Student: The target is a DUF6916 family protein from Oceanicaulis, possibly just one domain of it: MTTIEKLTADIFKPLVGETFDMEGRSLTLKTVSEGKAPTPSLPTPFTLEFSGPEDFHPMSAYALSHDAIGSHDLLIHRVGPSDEPLFQIIFG

The binder is a nanobody that starts as: QVQLVESGGGLVQAGGSLRLSCAASGFTYDIRVEYWYRQAPGKEREWVAAIADPYGIIEYADSVKGRFTISRDNAKNTVYLQMNSLKPEDTAVYYCYVGSFGRYWGQGTQVTVSA

Backbone model:
Amino acid sequence: MTTIEKLTADIFKPLVGETFDMEGRSLTLKTVSEGKAPTPSLPTPFTLEFSGPEDFHPMSAYALSHDAIGSHDLLIHRVGPSDEPLFQIIFG
Amino acid sequence: QVQLVESGGGLVQAGGSLRLSCAASGFTYDIRVEYWYRQAPGKEREWVAAIADPYGIIEYADSVKGRFTISRDNAKNTVYLQMNSLKPEDTAVYYCYVGSFGRYWGQGTQVTVSA
């Protein structure tokens, strides 16, 4: 298992539209949304939003993989309507 | 699931010191950034200090620089806020906050600084 402390929004922004693997599931990165840190010198908080399988109901951390980032165990949660689900990974 | 529990608040005279603790549980990974906020009665919640340990970053609000020190014990998954030279203006409920994989606030701990 790898840690998440080095992942940044800038790593993911060029990957919008690409497909990631999550333990055999295809997730497509739709947006990288940046928040605002209290001061510019702190790491920028960000959220990844994916589309993915209607039948995926995450309950824990799962290994997310892509050639550009390797594999990372990340907590993911499902949002949106049951027939148009989105999946979010939040880096605060 | 993540829980944050603050402790160490109390009543202290101006010029005194207190040390706040924030114990985090339920994380299976290192926390990216841990923050302290405070809220005085009738005022908006304001940021006080943050530690982003994996990046080697520590930052403070201007109003507390030189008086407050944030630190982290990674083995205990606990963040501390050492508050020295306390002023009545520091009176507030102090909250720790973690935004990793959600938005998690502690219950808050009251700090009251008497003149």
């Amino acid at each position: 298992m790898t840690t998440i402390e080095k992942l940044t929004a800038d790593i993911f922004k060029p990957l919008v539209g690409e497909t990631f693997d999550m333990e055999g599931r295809s997730l497509t990165l739709k947006t990288v949304s940046e928040g605002k840190a209290p001061t510019p010198s702190l790491p920028t908080p960000f959220t990844l939003e994916f589309s993915g399988p209607e039948d995926f109901h995450p309950m824990s951390a799962y290994a997310l993989s892509h050639d550009a980032i390797g594999s990372h165990d990340l907590l993911i949660h499902r949002v949106g309507p049951s027939d148009e689900p989105l999946f979010q990974i939040i880096f605060g | 699931q993540v829980q944050l529990v603050e402790s160490g608040g109390g009543l202290v005279q101006a010029g005194g010191s207190l040390r706040l603790s924030c114990a985090a549980s339920g994380f299976t990974y290192d926390i990216r950034v841990e923050y302290w906020y405070r809220q005085a009665p009738g005022k908006e919640r304001e940021w006080v200090a943050a530690i982003a340990d994996p990046y080697g970053i520590i930052e403070y609000a201007d109003s507390v620089k030189g008086r407050f020190t944030i630190s982290r014990d990674n083995a205990k998954n606990t963040v501390y806020l050492q508050m020295n030279s306390l002023k009545p203006e520091d009176t507030a409920v102090y909250y720790c906050y973690v935004g990793s994989f959600g938005r998690y606030w502690g219950q808050g701990t009251q700090v009251t600084v008497s003149a």

How does it sit?

Tutor: The structures and outcomes here are all a model's predictions, plausible but untested by experiment. Numbering runs sequentially along each chain. The binder's CDR2 and framework W47 lie against a target loop running from P38 to P45. From CDR1, R32 reaches the target's C-terminus and Y29 meets its strand residues A61 and D73. In CDR3, F101 rests on target I4, L74 and L75. Each mutant is compared with the template, meaning the best design so far.

Student: Take Y to F at position 35 in CDR1, where the tyrosine leans on target P38.

Tutor: That is computed to be strongly unfavorable, and the binder has no reliable placement. Only a hydroxyl is removed, and the contacts don't explain so large an effect.

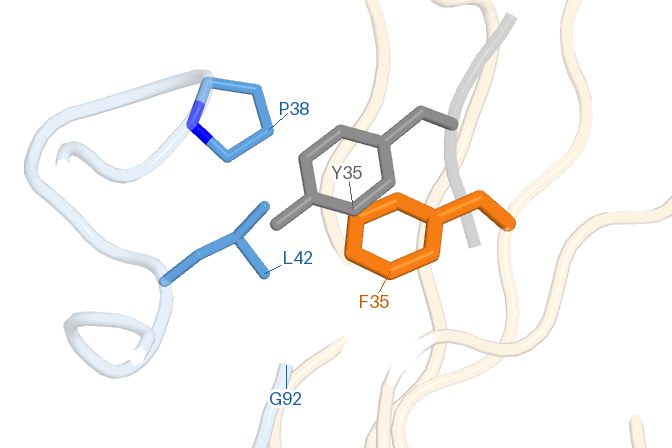
Y to F at position 35 near target P38, L42 and G92, with the old side chain gray, the new one orange and target residues blue. Dashes in these pictures mark polar contacts in a single prediction; the text goes by what most predictions agree on, which may be fewer bonds.

Student: What about Y to F at position 29, Y to E at 35 and G to D at 99? Y29 touches target A61 and D73, Y35 meets P38, and G99 forms a backbone hydrogen bond with G92.

Tutor: The mutant comes out far behind in the prediction, with no dependable pose. New acids near a proline and the target's terminal carboxylate may be costly, but the swaps can't be separated.

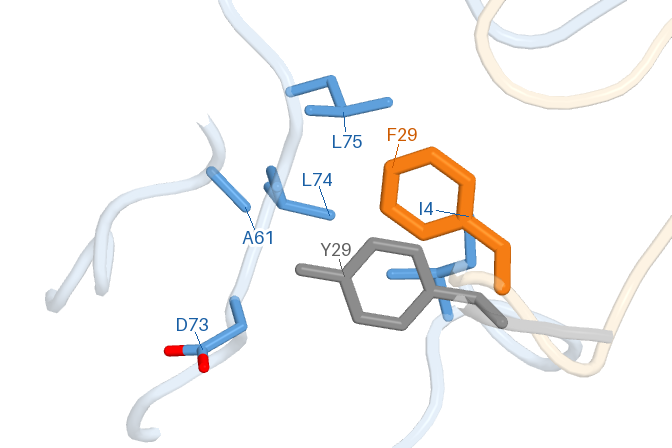
Y to F at position 29, overlaid on the template's pose, near target A61, D73 and L75.

Student: Next are Y to M at position 55, S to G at 100 and F to Y at 101. Y55 touches target P43 and bonds to E5's backbone, S100 grazes I90 and G92, and F101 has its hydrophobic patch and a backbone bond to I90.

Tutor: Together they are predicted to be harmful, and the pose is uncertain. Losing the bond to E5 or bringing a hydroxyl among leucines might contribute.

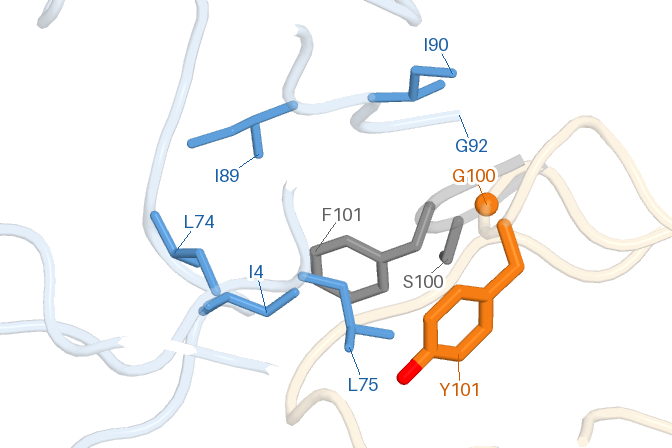
F to Y at position 101 and S to G at 100, overlaid on the template's pose, near target I4, L75 and G92.

Student: And Y to M at position 35, P to K at 54 and R to M at 103? The old residues touch target P38, E5 and, faintly, I90.

Tutor: This set is expected to enhance affinity greatly, and it becomes the template. M35 keeps P38, K54 lies against E5, and M103 meets G92. Binder R32 gains target I4, and the backbone bond to G92 passes from G99 to S100, though V33 loosens from P43. Flexible nonpolar methionines and a positive charge near a glutamate are plausible gains, but no single swap can take the credit.

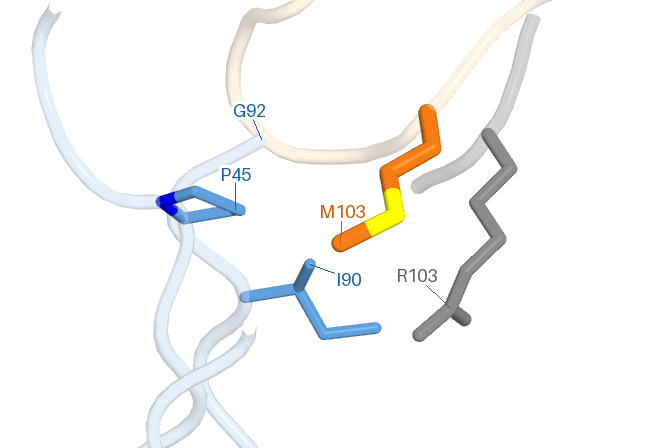
R to M at position 103, with target P45, I90 and G92.

Student: On that template, consider V to L at position 33, I to M at 57 and S to N at 100. V33 skims target L42, P43 and G92, I57 rests on L42, and S100 bonds to G92's backbone.

Tutor: The combination is computed to be highly unfavorable, leaving no trustworthy pose. Larger side chains at 33 and 100 could crowd the target's C-terminus.

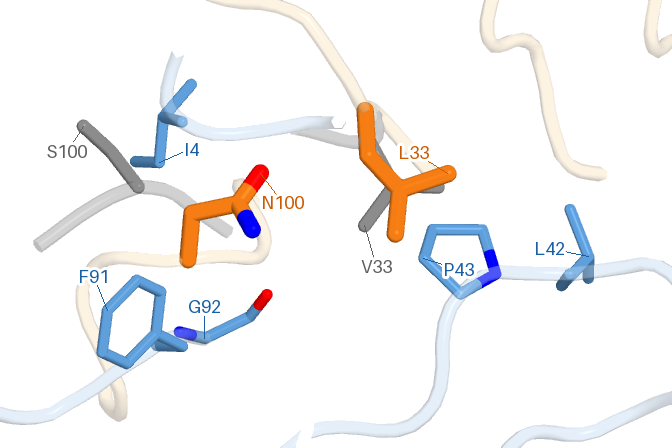
S to N at position 100 and V to L at 33, overlaid on the template's pose, near target P43, F91 and G92.

Student: How about F to W at position 101? The phenylalanine now contacts target I4, L74, L75 and F91.

Tutor: Affinity is expected to be reduced. Tryptophan keeps only L74 and F91, and binder D30 and R32 both lose target I4. The bigger ring probably pushes the target's N-terminal segment away.

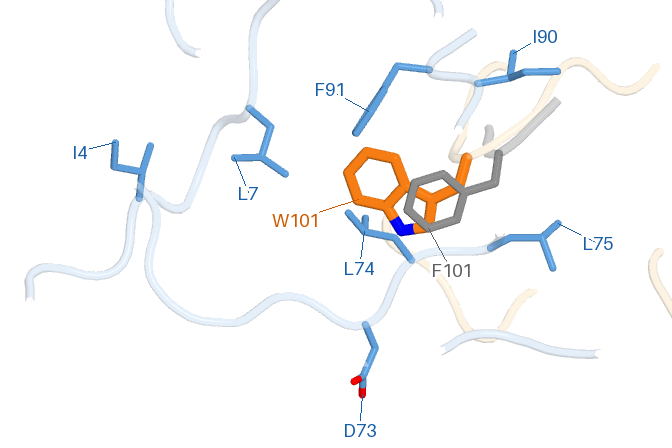
F to W at position 101, with target I4, L74, L75 and F91.

Student: What of G to D at position 102, where glycine just brushes target I90 and G92?

Tutor: The prediction puts it far behind, without a settled pose. The CDR3 turn may need glycine's flexibility, or a charge may fit poorly beside target I90.

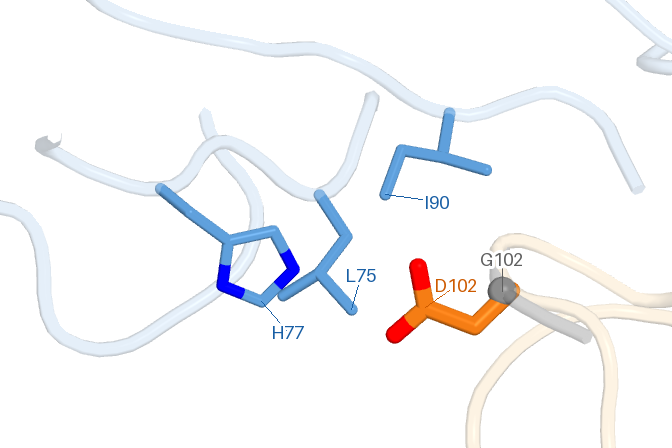
G to D at position 102, overlaid on the template's pose, near target L75, H77 and I90.

Student: Suppose we combine I to Q at position 57, F to K at 101 and G to L at 102. These residues meet target L42, the patch around L75 and, lightly, I90 and G92.

Tutor: That is predicted to be very harmful, and no convincing complex forms. Two nonpolar contacts turn polar or charged while the glycine is lost again, and any of these could be responsible.

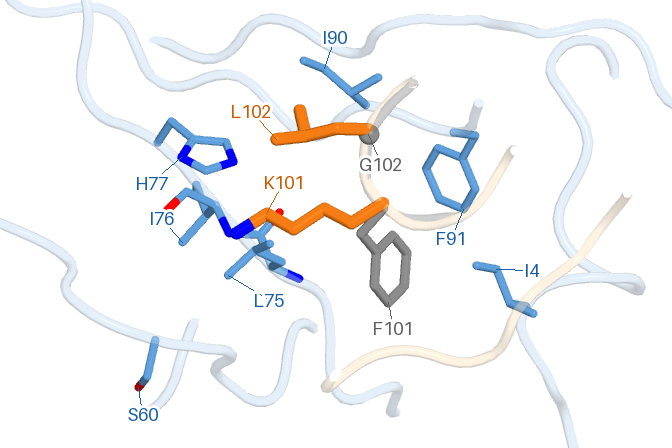
F to K at position 101 and G to L at 102, overlaid on the template's pose, near target L75, I90 and F91.

Student: Then Y to R at position 97, whose tyrosine hardly reaches target G92?

Tutor: It is computed to be unfavorable. Arginine finds no lasting target contact. So little contact is lost that the cause is unclear; perhaps the tyrosine supports the binder's own loop.

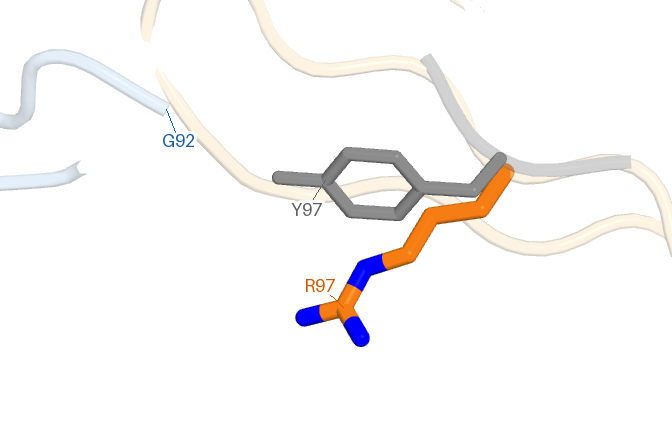
Y to R at position 97, with target G92.

Student: In CDR2, A52 sits against target P43. What does A to W at position 52 do?

Tutor: A large reduction in affinity is expected, and the binder's placement is unresolved. With the target loop already touching a methyl group, there is probably no room for tryptophan.

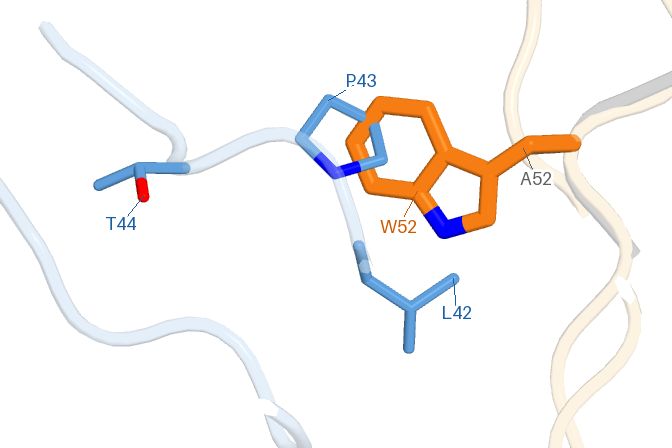
A to W at position 52, overlaid on the template's pose, near target L42, P43 and T44.

Student: And S to G at position 100 by itself? The serine has that backbone bond to target G92.

Tutor: This is predicted to be harmless but no help, so the template stays. Glycine makes the same bond, suggesting the serine side chain is dispensable. Binder Y29 also gains a bond to target A61's backbone.

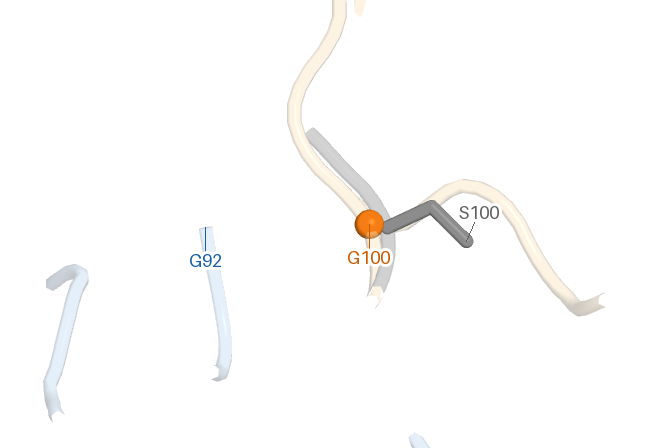
S to G at position 100, with target G92.

Student: What about R to Y at position 32? The arginine lies on target I4 and F91 and hydrogen-bonds to the backbone of T44, F91 and G92.

Tutor: The mutant comes out behind in the prediction. Tyrosine retains only the F91 contact, and binder D30 loses target I4. Arginine's several hydrogen-bond donors seem to tie the target's loop and C-terminus together in a way one hydroxyl cannot.

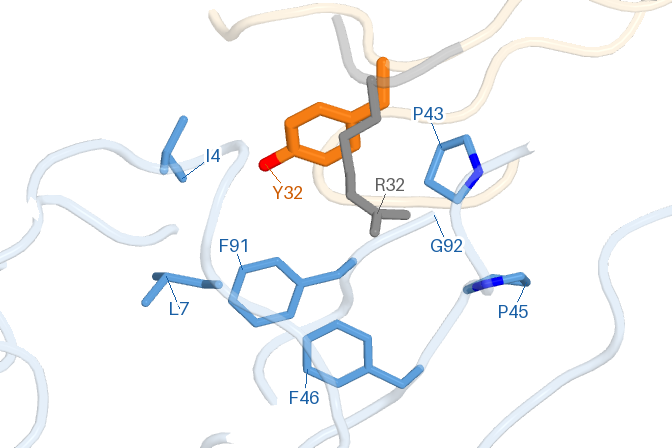
R to Y at position 32, with target I4, F91 and G92.

Student: Now M to D at position 35, where methionine rests on target P38.

Tutor: The swap is computed to be severely unfavorable, with no credible pose. A short, charged side chain is probably a poor partner for proline's nonpolar ring. Greasiness alone can't be the rule, though, since phenylalanine also fares badly here.

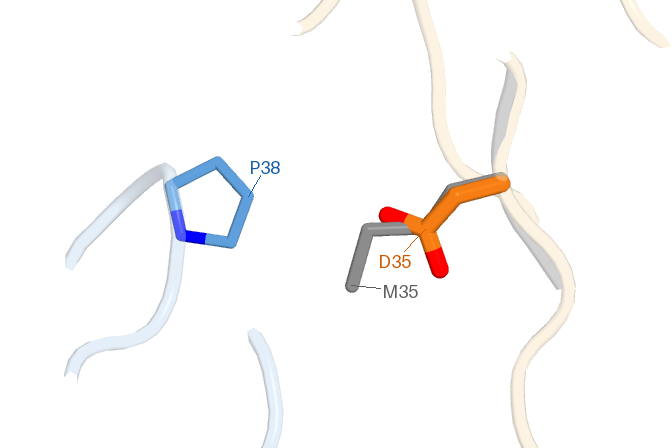
M to D at position 35, overlaid on the template's pose, near target P38.

Student: How does F to V at position 101 fare, given the ring's contacts with target I4, L74, L75 and F91?

Tutor: It comes out far ahead in the prediction and is the new template. Valine keeps all but L74. Binder T28 gains a backbone bond with target T2, and Y29 gives up A61 for T2 and I4, although R32 loses its bond to F91. A smaller hydrophobe apparently lets the target's N-terminus settle against CDR1, consistent with tryptophan's opposite effect.

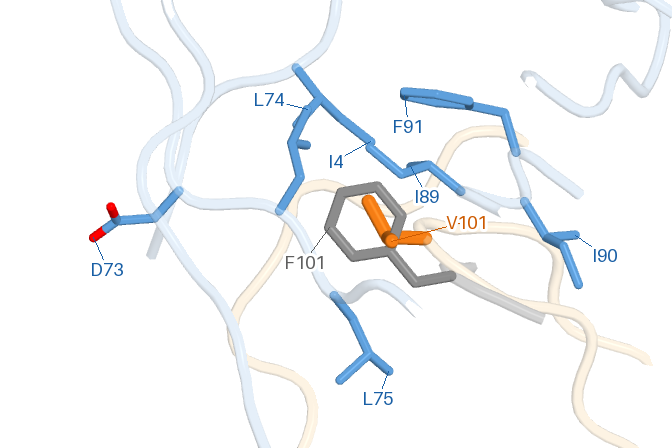
F to V at position 101, with target I4, L74, L75 and F91.

Student: With valine in place, what about S to Y at position 100? The serine still bonds to target G92's backbone.

Tutor: That is predicted to be markedly harmful. Tyrosine keeps the bond and reaches target I4, and V101 gains L74, but binder T28 and Y29 lose their hold on the target's N-terminus. The ring likely competes with CDR1 for that segment.

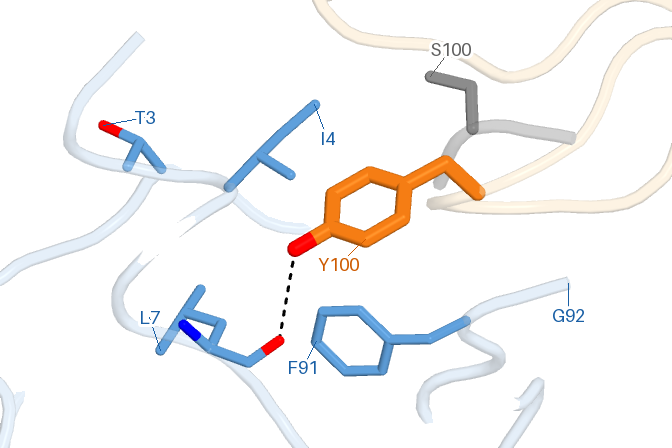
S to Y at position 100, with target I4, F91 and G92.

Student: Take Y to R at position 29, D to N at 30 and V to R at 101. Y29 spans target T2, I4 and D73 through L75, D30 holds T2 through I4, and V101 touches I4, L75 and F91.

Tutor: They are expected to reduce affinity sharply, and the model cannot place the binder with confidence. Two arginines in a largely hydrophobic patch are a likely cause, though neither is isolated.

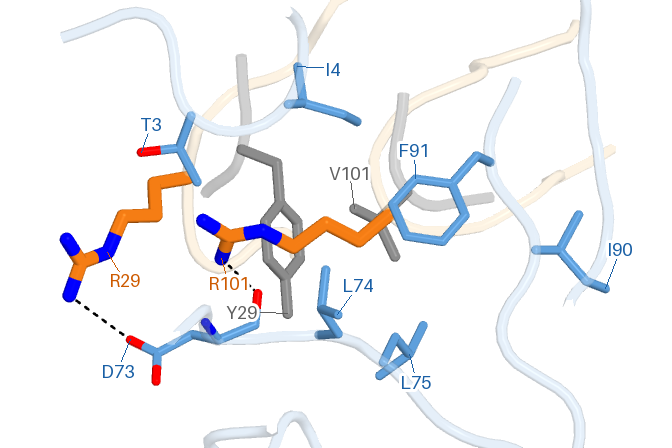
V to R at position 101 and Y to R at 29, with target I4, L74, L75 and F91.

Student: What about T to E at position 28, which pairs backbone to backbone with target T2?

Tutor: The computed result is essentially neutral, and the template is unchanged. Glutamate keeps the pairing, which probably depends little on the side chain. A salt bridge appears between binder K54 and target E5, without a net gain.

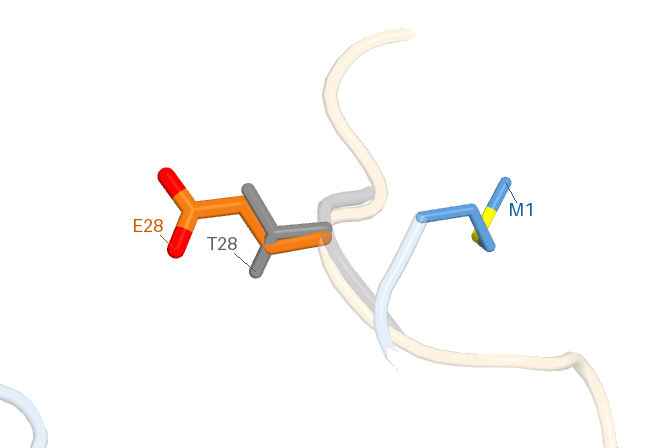
T to E at position 28, with target M1.

Student: And T to A at position 28, D to N at 30 and Y to F at 104? T28 and D30 pair with target T2, D30 also touches T3 and bonds to I4's backbone, and Y104 skims L75.

Tutor: This mutant falls behind in the prediction. The T2 pairings survive, but N30 bonds to target E5 instead of I4's backbone, and F104 has no stable contact. Aspartate may be the better acceptor for that backbone, though the other swaps could contribute.

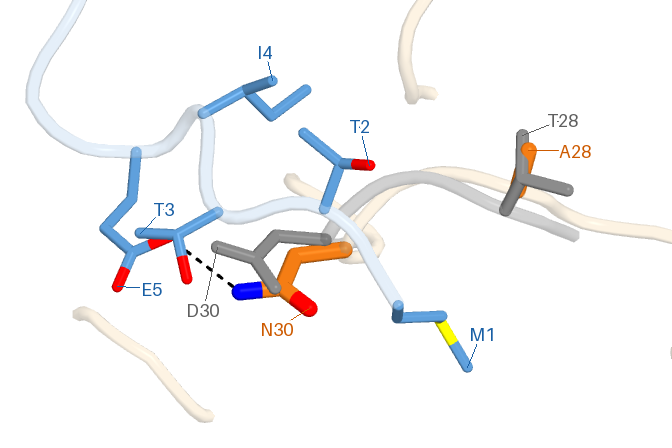
D to N at position 30 and T to A at 28, with target T2, T3, I4 and E5.

Student: Which design is best overall?

Tutor: The one carrying M35, K54, V101 and M103, which is predicted to be far ahead of the start, with a confidently modelled interface: QVQLVESGGGLVQAGGSLRLSCAASGFTYDIRVEMWYRQAPGKEREWVAAIADKYGIIEYADSVKGRFTISRDNAKNTVYLQMNSLKPEDTAVYYCYVGSVGMYWGQGTQVTVSA

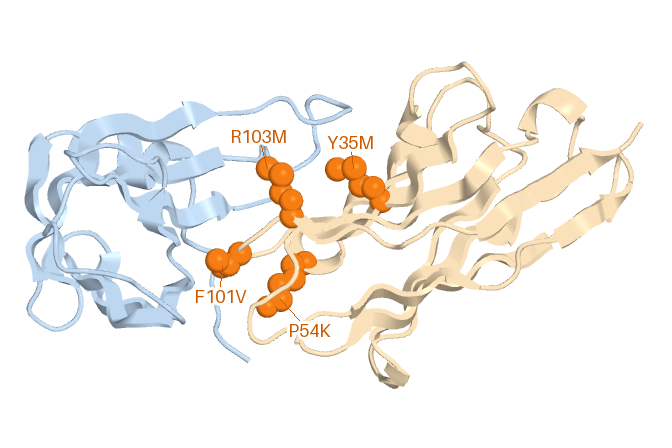
The final complex, with the target pale blue, the binder pale orange and side chains that differ from the start as orange spheres.

Student: So what does this target want from a binder?

Tutor: The predictions favor a compact hydrophobe at binder position 101, against target I4, L75 and F91, leaving space for Y29 and D30 to hold the target's N-terminus. They favor arginine at 32 for the backbone of target T44 and G92. Positions 100 and 102 bond through their backbones and seem best kept small, while 28 accepts glutamate as well as threonine.

Along the target's P38 to P43 loop, the favored design has M35, W47, small alanines at 50 and 52, Y55, I57 and a hydrogen bond from E59 to target S41. M35, K54 and M103 have support only as a group. The predictions argue against bulky rings at 52, 100 and 101, acids at 35 and 102, replacing Y97 with arginine and, less certainly, any charge in the hydrophobic patch.